Q: The target is TsaE, a tRNA threonylcarbamoyladenosine biosynthesis protein from Epsilonproteobacteria: MREFRLQLNNLNPLFEYLDTILKPHSITMLQGDLASGKTTLVREYLKFKNIDENVTSPTFSLYHEYKNGIFHYDIYNKELNEILELGFLELFEQDGIHFVEWGDDRLIKILKSYGFFVVVVTIEPKDDCRVYKVSHE

The starting design is a 68-residue minibinder: MSPLARREAEQLRLKFGEARREAKTERARRIVALMMEVVEELNDGELERAYEAFKDIPVASLARRLDQ

Structure prediction before any mutation:
């Protein structure tokens, strides 16, 4: 596990590390309470990759596909049967880098046991920074 | 697991197994295998809702969708 203590306007150390471990089929799970900075992380990652697209939470549209095969999902309101019903598993099989907001431990377990490379980023707001914990066992 | 949920899970396994056999691509077979693993993790309520969502989808239609 790697740990980063960063400001929202300076996430480059995190992204440089992520780029060393992310693969074309990686699933990156973003965990943290409401307003912890999950959507902001995706927005800043796109900027880091020089992708000029508007990033908003895909809560109601379920997912967005950005340039260069970057997928962004919000499954806050979805039960595991809905992950099955709505075709998310088909999307996860597409080549690319996938950011999933609100993925729970059951989904993480299933994806790992099936053979996905799952990276978990936990975001913990603090008084003067945010702590980003990265694991991928 | 209730007797009803057990029957619903069995019906999902049967349908997905048939779709896996009809699928023409290796990608589709991998996706169905993952779907079958998800079924094993569903609780009784989730099984009921998944069963209701898939029961009326023909196997051939499901296989074709996965082969896209």
């Amino acid at each position: 596990m790697r740990e980063f203590r960063l400001q929202l306007n300076n996430l480059n150390p995190l992204f440089e590390y992520l780029d060393t471990i992310l693969k074309p089929h990686s699933i990156t799970m973003l965990q943290g309470d409401l307003a912890s900075g999950k959507t902001t992380l995706v927005r800043e990652y796109l900027k880091f990759k020089n992708i000029d697209e508007n990033v908003t939470s895909p809560t109601f549209s379920l997912y967005h596909e950005y340039k260069n095969g970057i997928f962004h999902y919000d499954i806050y309101n979805k039960e595991l049967n809905e992950i099955l019903e709505l075709g998310f598993l088909e999307l996860f099989e597409q080549d690319g880098i996938h950011f999933v907001e609100w993925g729970d431990d059951r989904l993480i377990k299933i994806l790992k046991s099936y053979g996905f490379f799952v990276v978990v980023v936990t975001i913990e707001p603090k008084d003067d920074c945010r702590v980003y914990k990265v694991s991928h066992e | 697991m209730s007797p009803l949920a057990r029957r619903e899970a069995e019906q999902l396994r049967l349908k997905f197994g048939e779709a896996r056999r009809e699928a023409k691509t290796e990608r589709a077979r991998r996706i169905v295998a993952l779907m079958m693993e998800v079924v094993e993790e569903l609780n009784d309520g989730e099984l009921e809702r998944a069963y209701e969502a898939f029961k009326d989808i023909p196997v051939a239609s499901l296989a074709r969708r996965l082969d896209q």

What is the site like?

A: On the target, Leu80, Leu84, Leu89, Ile110, Leu111, Tyr114 and Phe116 form a mostly helical, hydrophobic patch, accompanied by polar Glu79, Asn81, Glu85, Glu90, Glu93 and Arg106. Residues numbered above 68 are the target's, and all others named here are the binder's. Every structure and outcome is computed, not measured in an assay. Each variant is compared with the parent sequence, meaning the best design so far.

Q: Leu34, in the binder's second helix, rests against the target's Leu89, Tyr114 and Phe116. Would Leu34Tyr strengthen the grip?

A: No, the predicted grip is far weaker, and no reliable pose emerges. This hydrophobic spot probably cannot accommodate a larger ring with a polar hydroxyl.

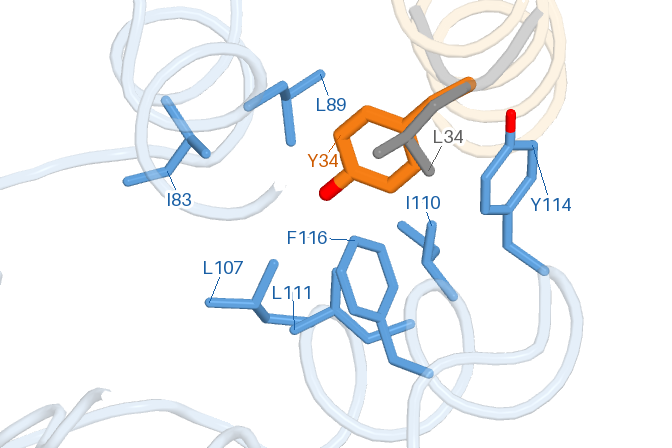
Leu34Tyr is laid onto the parent pose near Leu89, Tyr114 and Phe116, with the old side chain gray, the new one orange and target residues blue. Here and below, any dashes link polar atoms that lie close in one sampled model; the text counts only contacts that most of the models share.

Q: Neighbouring Met35 touches Leu84 and Leu89. True or false: Met35Arg together with Leu34Tyr makes a weaker binder.

A: True, it is predicted to be much weaker, with no dependable placement. Burying a charge among leucines is usually costly, but Leu34Tyr does comparable damage alone, so arginine's share is unknown.

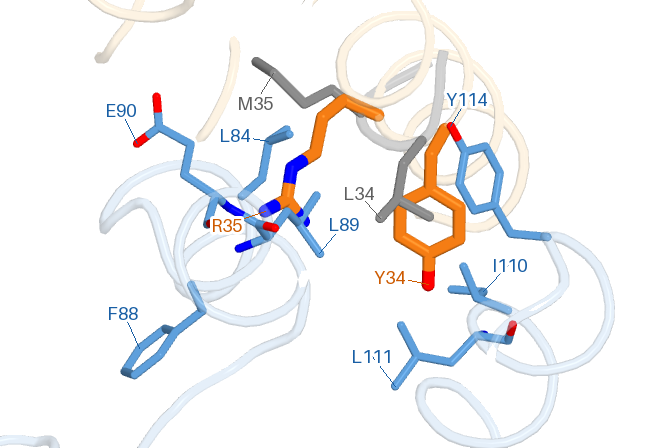
Met35Arg and Leu34Tyr are overlaid on the parent pose beside target Leu84, Leu89 and Tyr114.

Q: Arg27 hydrogen-bonds to the backbone of Glu90, while Glu37 grazes Ile110 and Tyr114. Would Arg27Val with Glu37Lys compromise the hold?

A: Yes, severely, according to the prediction, which leaves the pose uncertain. Valine cannot make that side-chain hydrogen bond and lysine reverses a charge, so either could be responsible.

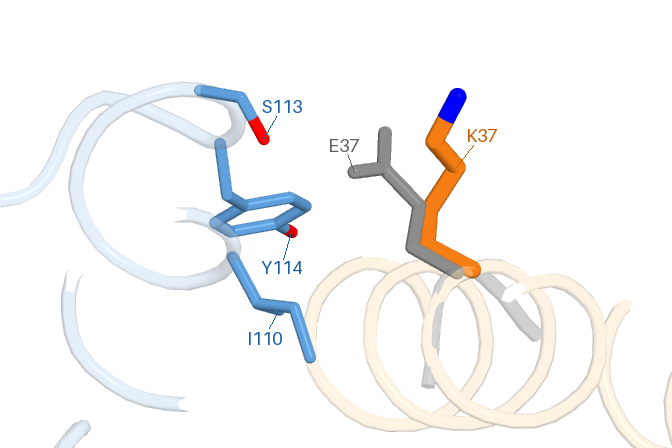
Glu37Lys is shown on the parent pose near target Ile110, Ser113 and Tyr114.

Q: Glu46, in the third helix, touches Asn81 and forms a salt bridge with Arg106, but lies near the like-charged Glu79. Is the Glu46Lys version a better binder?

A: No, it is modelled as far poorer, without a trustworthy pose. Pairing with Arg106 may matter more than relieving repulsion from Glu79.

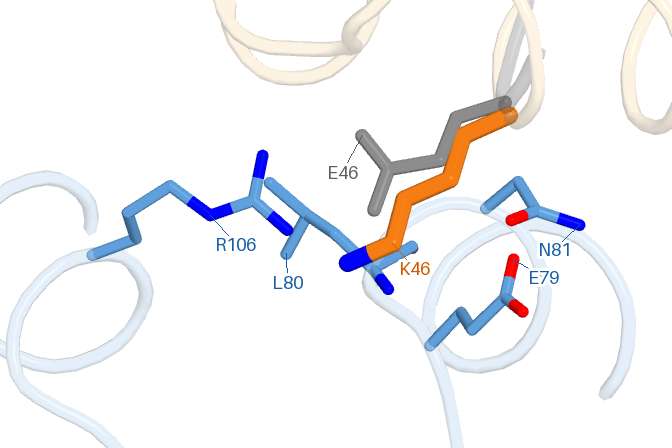
Glu46Lys is placed on the parent pose among target Glu79, Asn81 and Arg106.

Q: Arg65, in the fourth helix, forms a salt bridge with Glu90. How does Arg65Thr, combined with Leu34Trp in the hydrophobic patch, affect the favourability of binding?

A: Predicted favourability drops sharply, and the complex is unresolved. Tryptophan may crowd the patch and threonine cannot keep the salt bridge, but their effects are not separated.

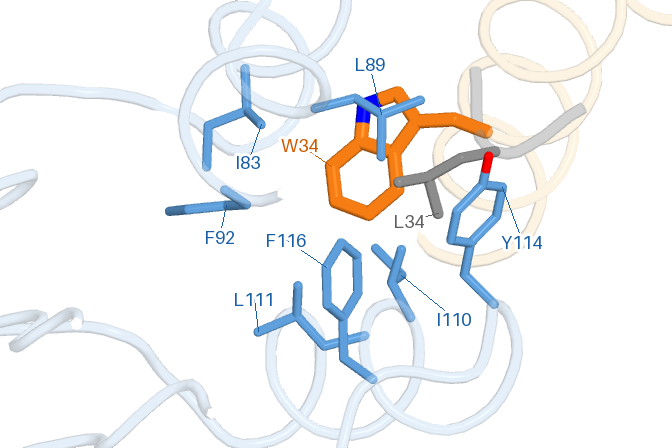
Leu34Trp is shown with target Leu89, Leu111, Tyr114 and Phe116.

Q: Ile31, in the second helix, lies against Glu90 and Glu93. Would Ile31Thr strengthen the grip?

A: Yes, predicted binding strengthens, and the edit joins the parent sequence. Thr31 contacts Leu89 and Glu90, although Arg27 loses its hydrogen bond to Glu90. A smaller, more polar side chain plausibly suits this acidic edge.

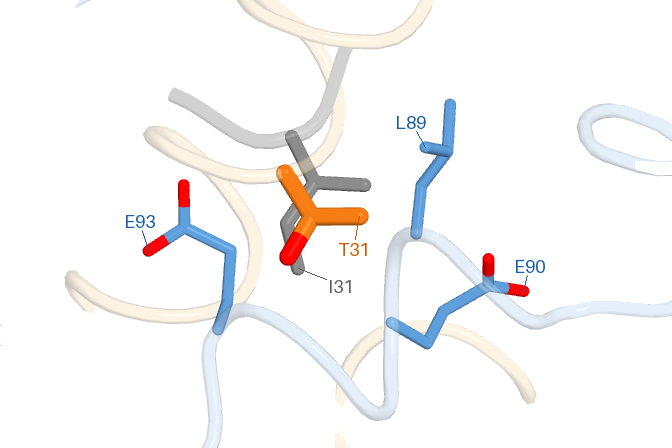
Ile31Thr appears beside target Leu89, Glu90 and Glu93.

Q: Met1 has no lasting target contact, and Ala33 only brushes Tyr114. True or false: Met1Asn with Ala33Asp makes a weaker binder.

A: False, it is predicted to be stronger, and both edits carry forward. Asn1 still makes no lasting contact and Asp33 still just brushes Tyr114, so the contacts do not explain the gain.

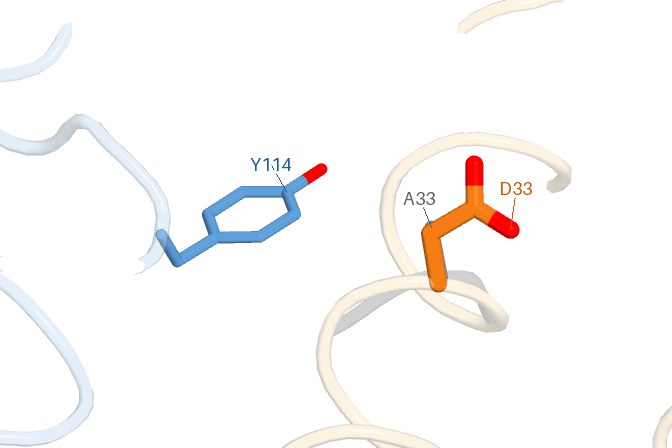
Ala33Asp appears next to target Tyr114.

Q: Leu42, in the loop after the second helix, sits against Leu80 and Asn81. Would Leu42Met compromise the hold?

A: Yes, the modelled hold is far weaker. The binder shifts, Met42 merely skims Arg106, and Thr31 loses Leu89. In this sequence, flexible methionine seems unable to anchor the loop as leucine does.

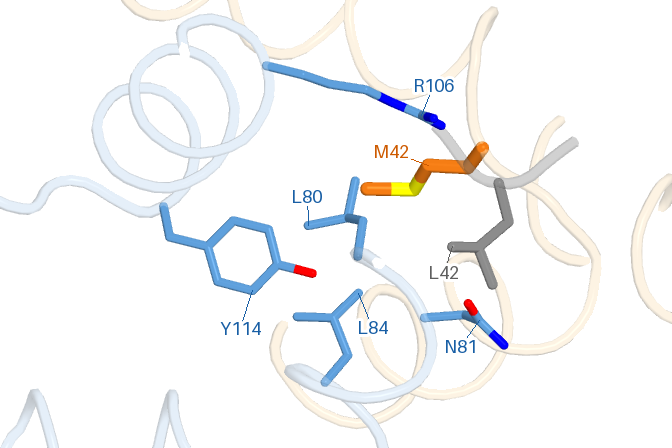
Leu42Met is shown with target Leu80, Asn81, Leu84 and Arg106.

Q: Leu34 now contacts Leu89, Leu111, Tyr114 and Phe116, and Val38, a turn along, meets Leu80 and Leu89. Is the variant with Leu34Ile and Val38Met a better binder?

A: No, it is computed to be much poorer, with no convincing pose. Both edits stay hydrophobic, which suggests a problem of shape: isoleucine branches nearer the backbone than leucine, and methionine is longer than valine.

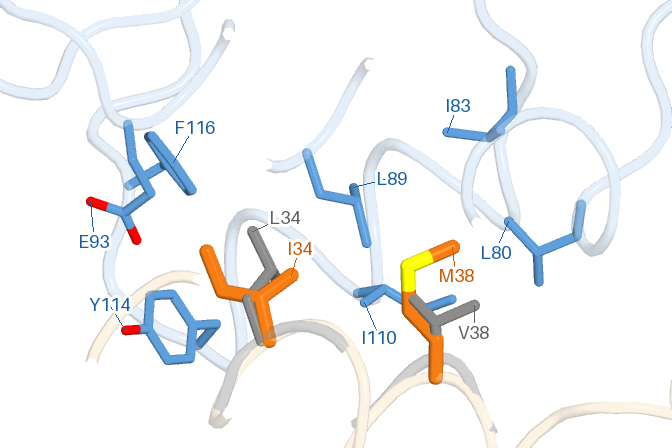
Leu34Ile and Val38Met are overlaid on the parent pose near target Leu80, Leu89 and Tyr114.

Q: In the third helix, Ala53 touches Glu85, and Phe54 touches Leu84 and Glu85. How do Ala53Arg and Phe54Arg together affect the favourability of binding?

A: It falls steeply in the prediction, and the placement becomes unreliable. Any attraction to Glu85 may be outweighed by added bulk or by losing the ring against Leu84.

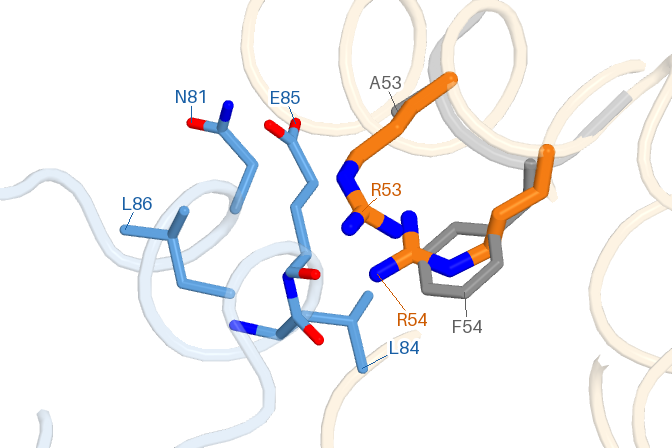
Ala53Arg and Phe54Arg are laid onto the parent pose by target Leu84 and Glu85.

Q: Val38 sits on Leu80 and Leu89, and Glu46 pairs with Arg106. Would Val38Trp with Glu46Gln strengthen the grip?

A: No, the expected grip is far weaker, with no clear pose. Tryptophan may be too large for valine's space, and glutamine lacks the charge for the salt bridge.

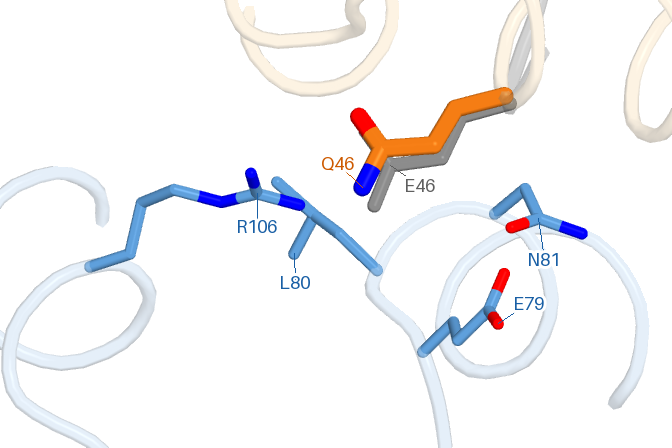
Glu46Gln is shown on the parent pose with target Glu79, Asn81 and Arg106.

Q: Arg30 makes a salt bridge with Glu93 and a backbone hydrogen bond to Tyr114, while Leu66 leans on Glu90. True or false: Arg30Val with Leu66Met weakens binding.

A: True, predicted binding is much weaker. Val30 keeps the hydrogen bond, Val30 and Asp33 settle against Tyr114, and Met66 retains Glu90. However, the salt bridge disappears and Thr31 loses Leu89, which probably outweighs the added packing.

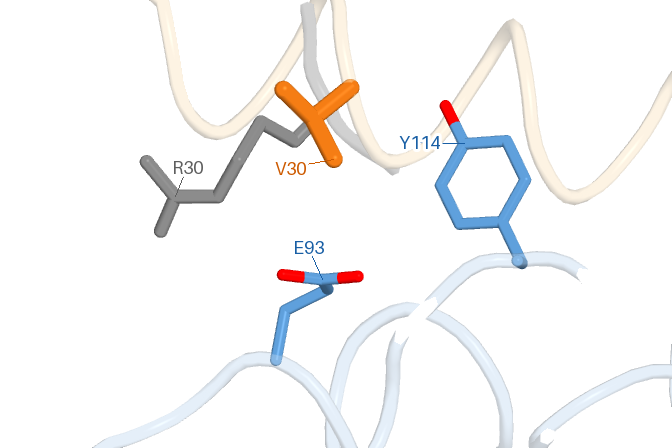
Arg30Val appears with target Glu93 and Tyr114.

Q: Glu37 hardly reaches Ile110 and Tyr114, and Leu42 rests on Leu80 and Asn81. Would Glu37Leu with Leu42Met compromise the hold?

A: Unlikely; the hold is predicted to tighten, and both edits enter the parent sequence. Leu37 lies against Tyr114, and Met42 reaches Leu80, Asn81 and Leu84. Glu46 gains packing with Glu79 and Leu80 and a hydrogen bond to the Leu80 backbone, while Leu34 loses Phe116. Since Leu42Met alone fares badly on the same parent, Leu37 makes the difference, perhaps by steadying a pose in which methionine fits.

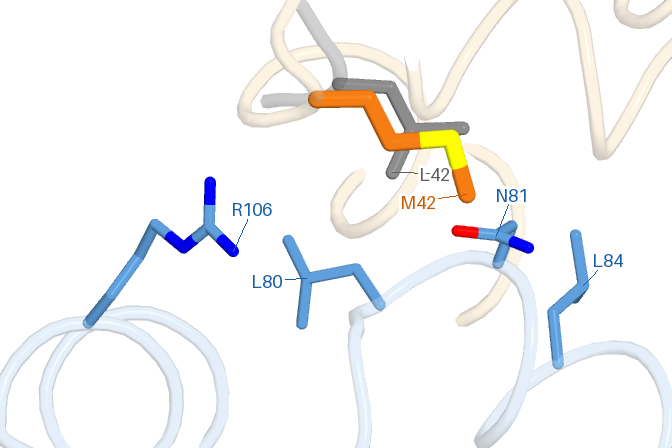
Leu42Met appears among target Leu80, Asn81, Leu84 and Arg106.

Q: In the third helix, Ala50 lightly contacts Asn81, Leu84 and Glu85, and Ala53 sits against Glu85. Is the variant with Ala50Arg and Ala53Asn a better binder?

A: No, it is predicted to be far poorer and cannot be placed reliably. This helix may need small side chains to lie close to the target.

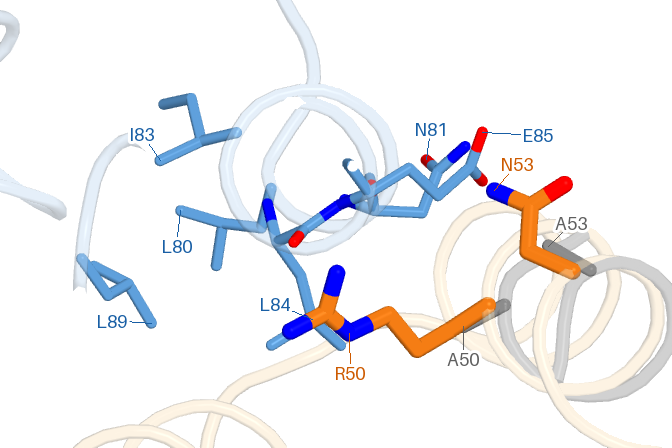
Ala50Arg and Ala53Asn are overlaid on the parent pose near target Asn81, Leu84 and Glu85.

Q: Leu34 touches Leu89, Leu111 and Tyr114, and Leu37 shares Tyr114. How do Leu34Asp and Leu37Tyr together affect the favourability of binding?

A: Computed favourability goes far down, leaving no credible pose. Aspartate would put a charge into the hydrophobic patch, a likely penalty, though tyrosine's bulk may contribute.

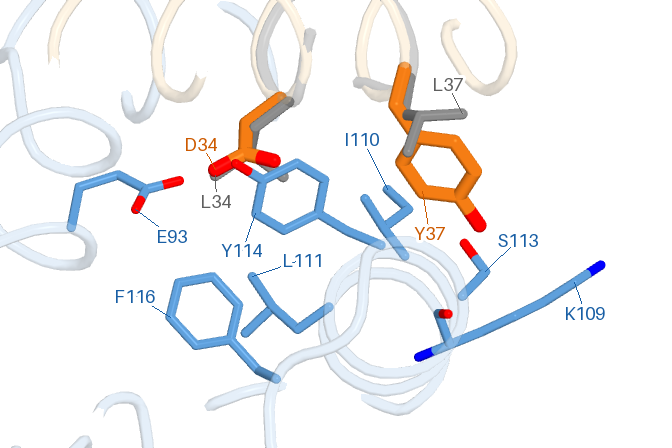
Leu34Asp and Leu37Tyr are placed on the parent pose by target Ile110, Leu111 and Tyr114.

Q: Met42 covers Leu80, Asn81 and Leu84, while Glu46 engages Glu79, Leu80, Asn81 and Arg106. Would Met42Phe with Glu46Val strengthen the grip?

A: No, the modelled grip weakens greatly. Phe42 keeps the same partners, but Val46 retains only Asn81. Although Leu34 regains Phe116, Arg49 loses Asn81 and Arg65 loses a hydrogen bond to the Leu84 backbone. Removing Glu46's salt bridge and hydrogen bond is a plausible cause, though Phe42 may share the blame.

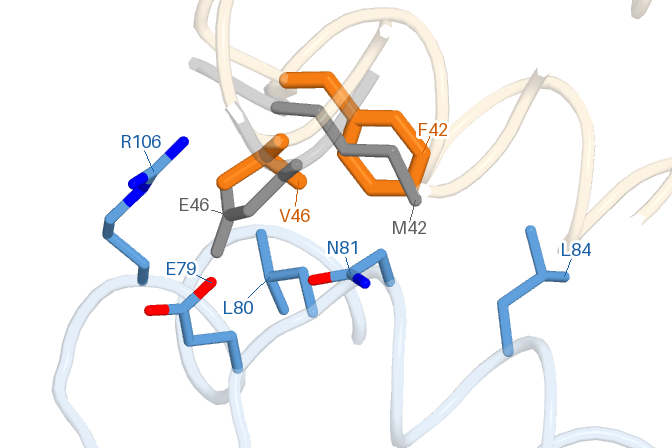
Met42Phe and Glu46Val are shown with target Leu80, Asn81, Leu84 and Arg106.

Q: Leu34 meets Leu89, Leu111 and Tyr114, and Val38 meets Leu80, Leu89 and Ile110. True or false: Leu34Met with Val38Leu makes a weaker binder.

A: True, it is expected to be far weaker. Met34 trades Leu111 for Glu93 and Phe116, and Leu38 adds Ile83 and Leu84. The contacts do not readily explain so large a loss; the new shapes may simply fit less well.

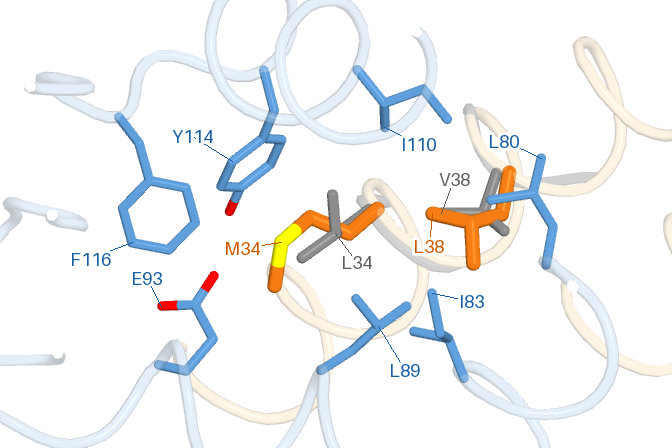
Leu34Met and Val38Leu appear among target Leu80, Ile83, Leu89 and Tyr114.

Q: Glu41, at the end of the second helix, lies against Arg106 and Ile110, with a backbone hydrogen bond to Arg106. Phe54 covers Leu84 and Glu85. Would Glu41Arg with Phe54Ile compromise the hold?

A: Yes, the predicted hold suffers badly, and the pose is uncertain. Arg41 may repel Arg106, and isoleucine may not replace the ring's broad surface.

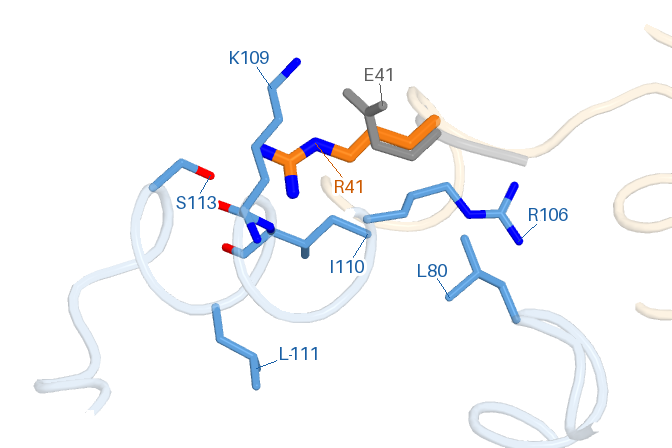
Glu41Arg is laid onto the parent pose near target Arg106, Lys109 and Ile110.

Q: Which design ranks best overall?

A: The one carrying Met1Asn, Ile31Thr, Ala33Asp, Glu37Leu and Leu42Met. Its predicted binding is far better than the starting design's, and its interface is modelled with confidence.

Its sequence is: NSPLARREAEQLRLKFGEARREAKTERARRTVDLMMLVVEEMNDGELERAYEAFKDIPVASLARRLDQ

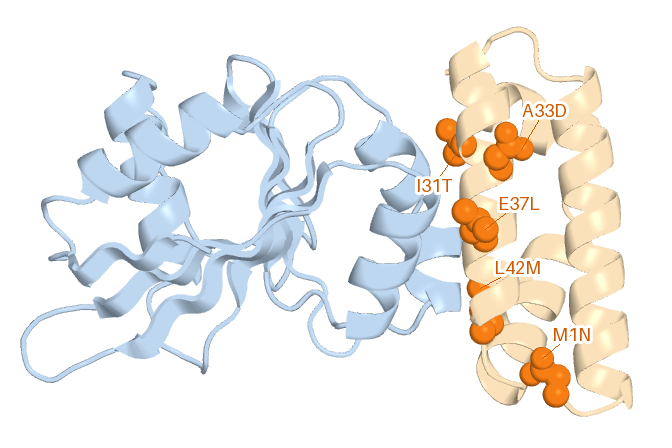
The whole final complex shows the target in pale blue, the binder in pale orange and the side chains that differ from the start as orange spheres.

Q: What does this target want from a binder?

A: The predictions favour a closely fitted hydrophobic centre, with the binder's Leu34, Met35 and Val38 on the patch around the target's Leu89, and Phe16 and Phe54 against Leu84. They favour Leu37 on Tyr114 together with Met42 near Leu80, and small, polar Thr31 beside Glu90. Asn1 and Asp33 help as a pair, for unclear reasons.

Around that centre, they favour complementary charges: the binder's Glu46 with the target's Arg106, and its Arg30, Arg49 and Arg65 with Glu93, Glu79 and Glu90, respectively.

The clearest things to avoid are tyrosine at 34, lysine at 46, and Met42 without Leu37. The predictions also disfavour other replacements at 34 and 46, larger residues at 38, 50 and 53, and giving up Arg30, Glu41, Phe54 or Arg65, though that evidence comes only from paired edits.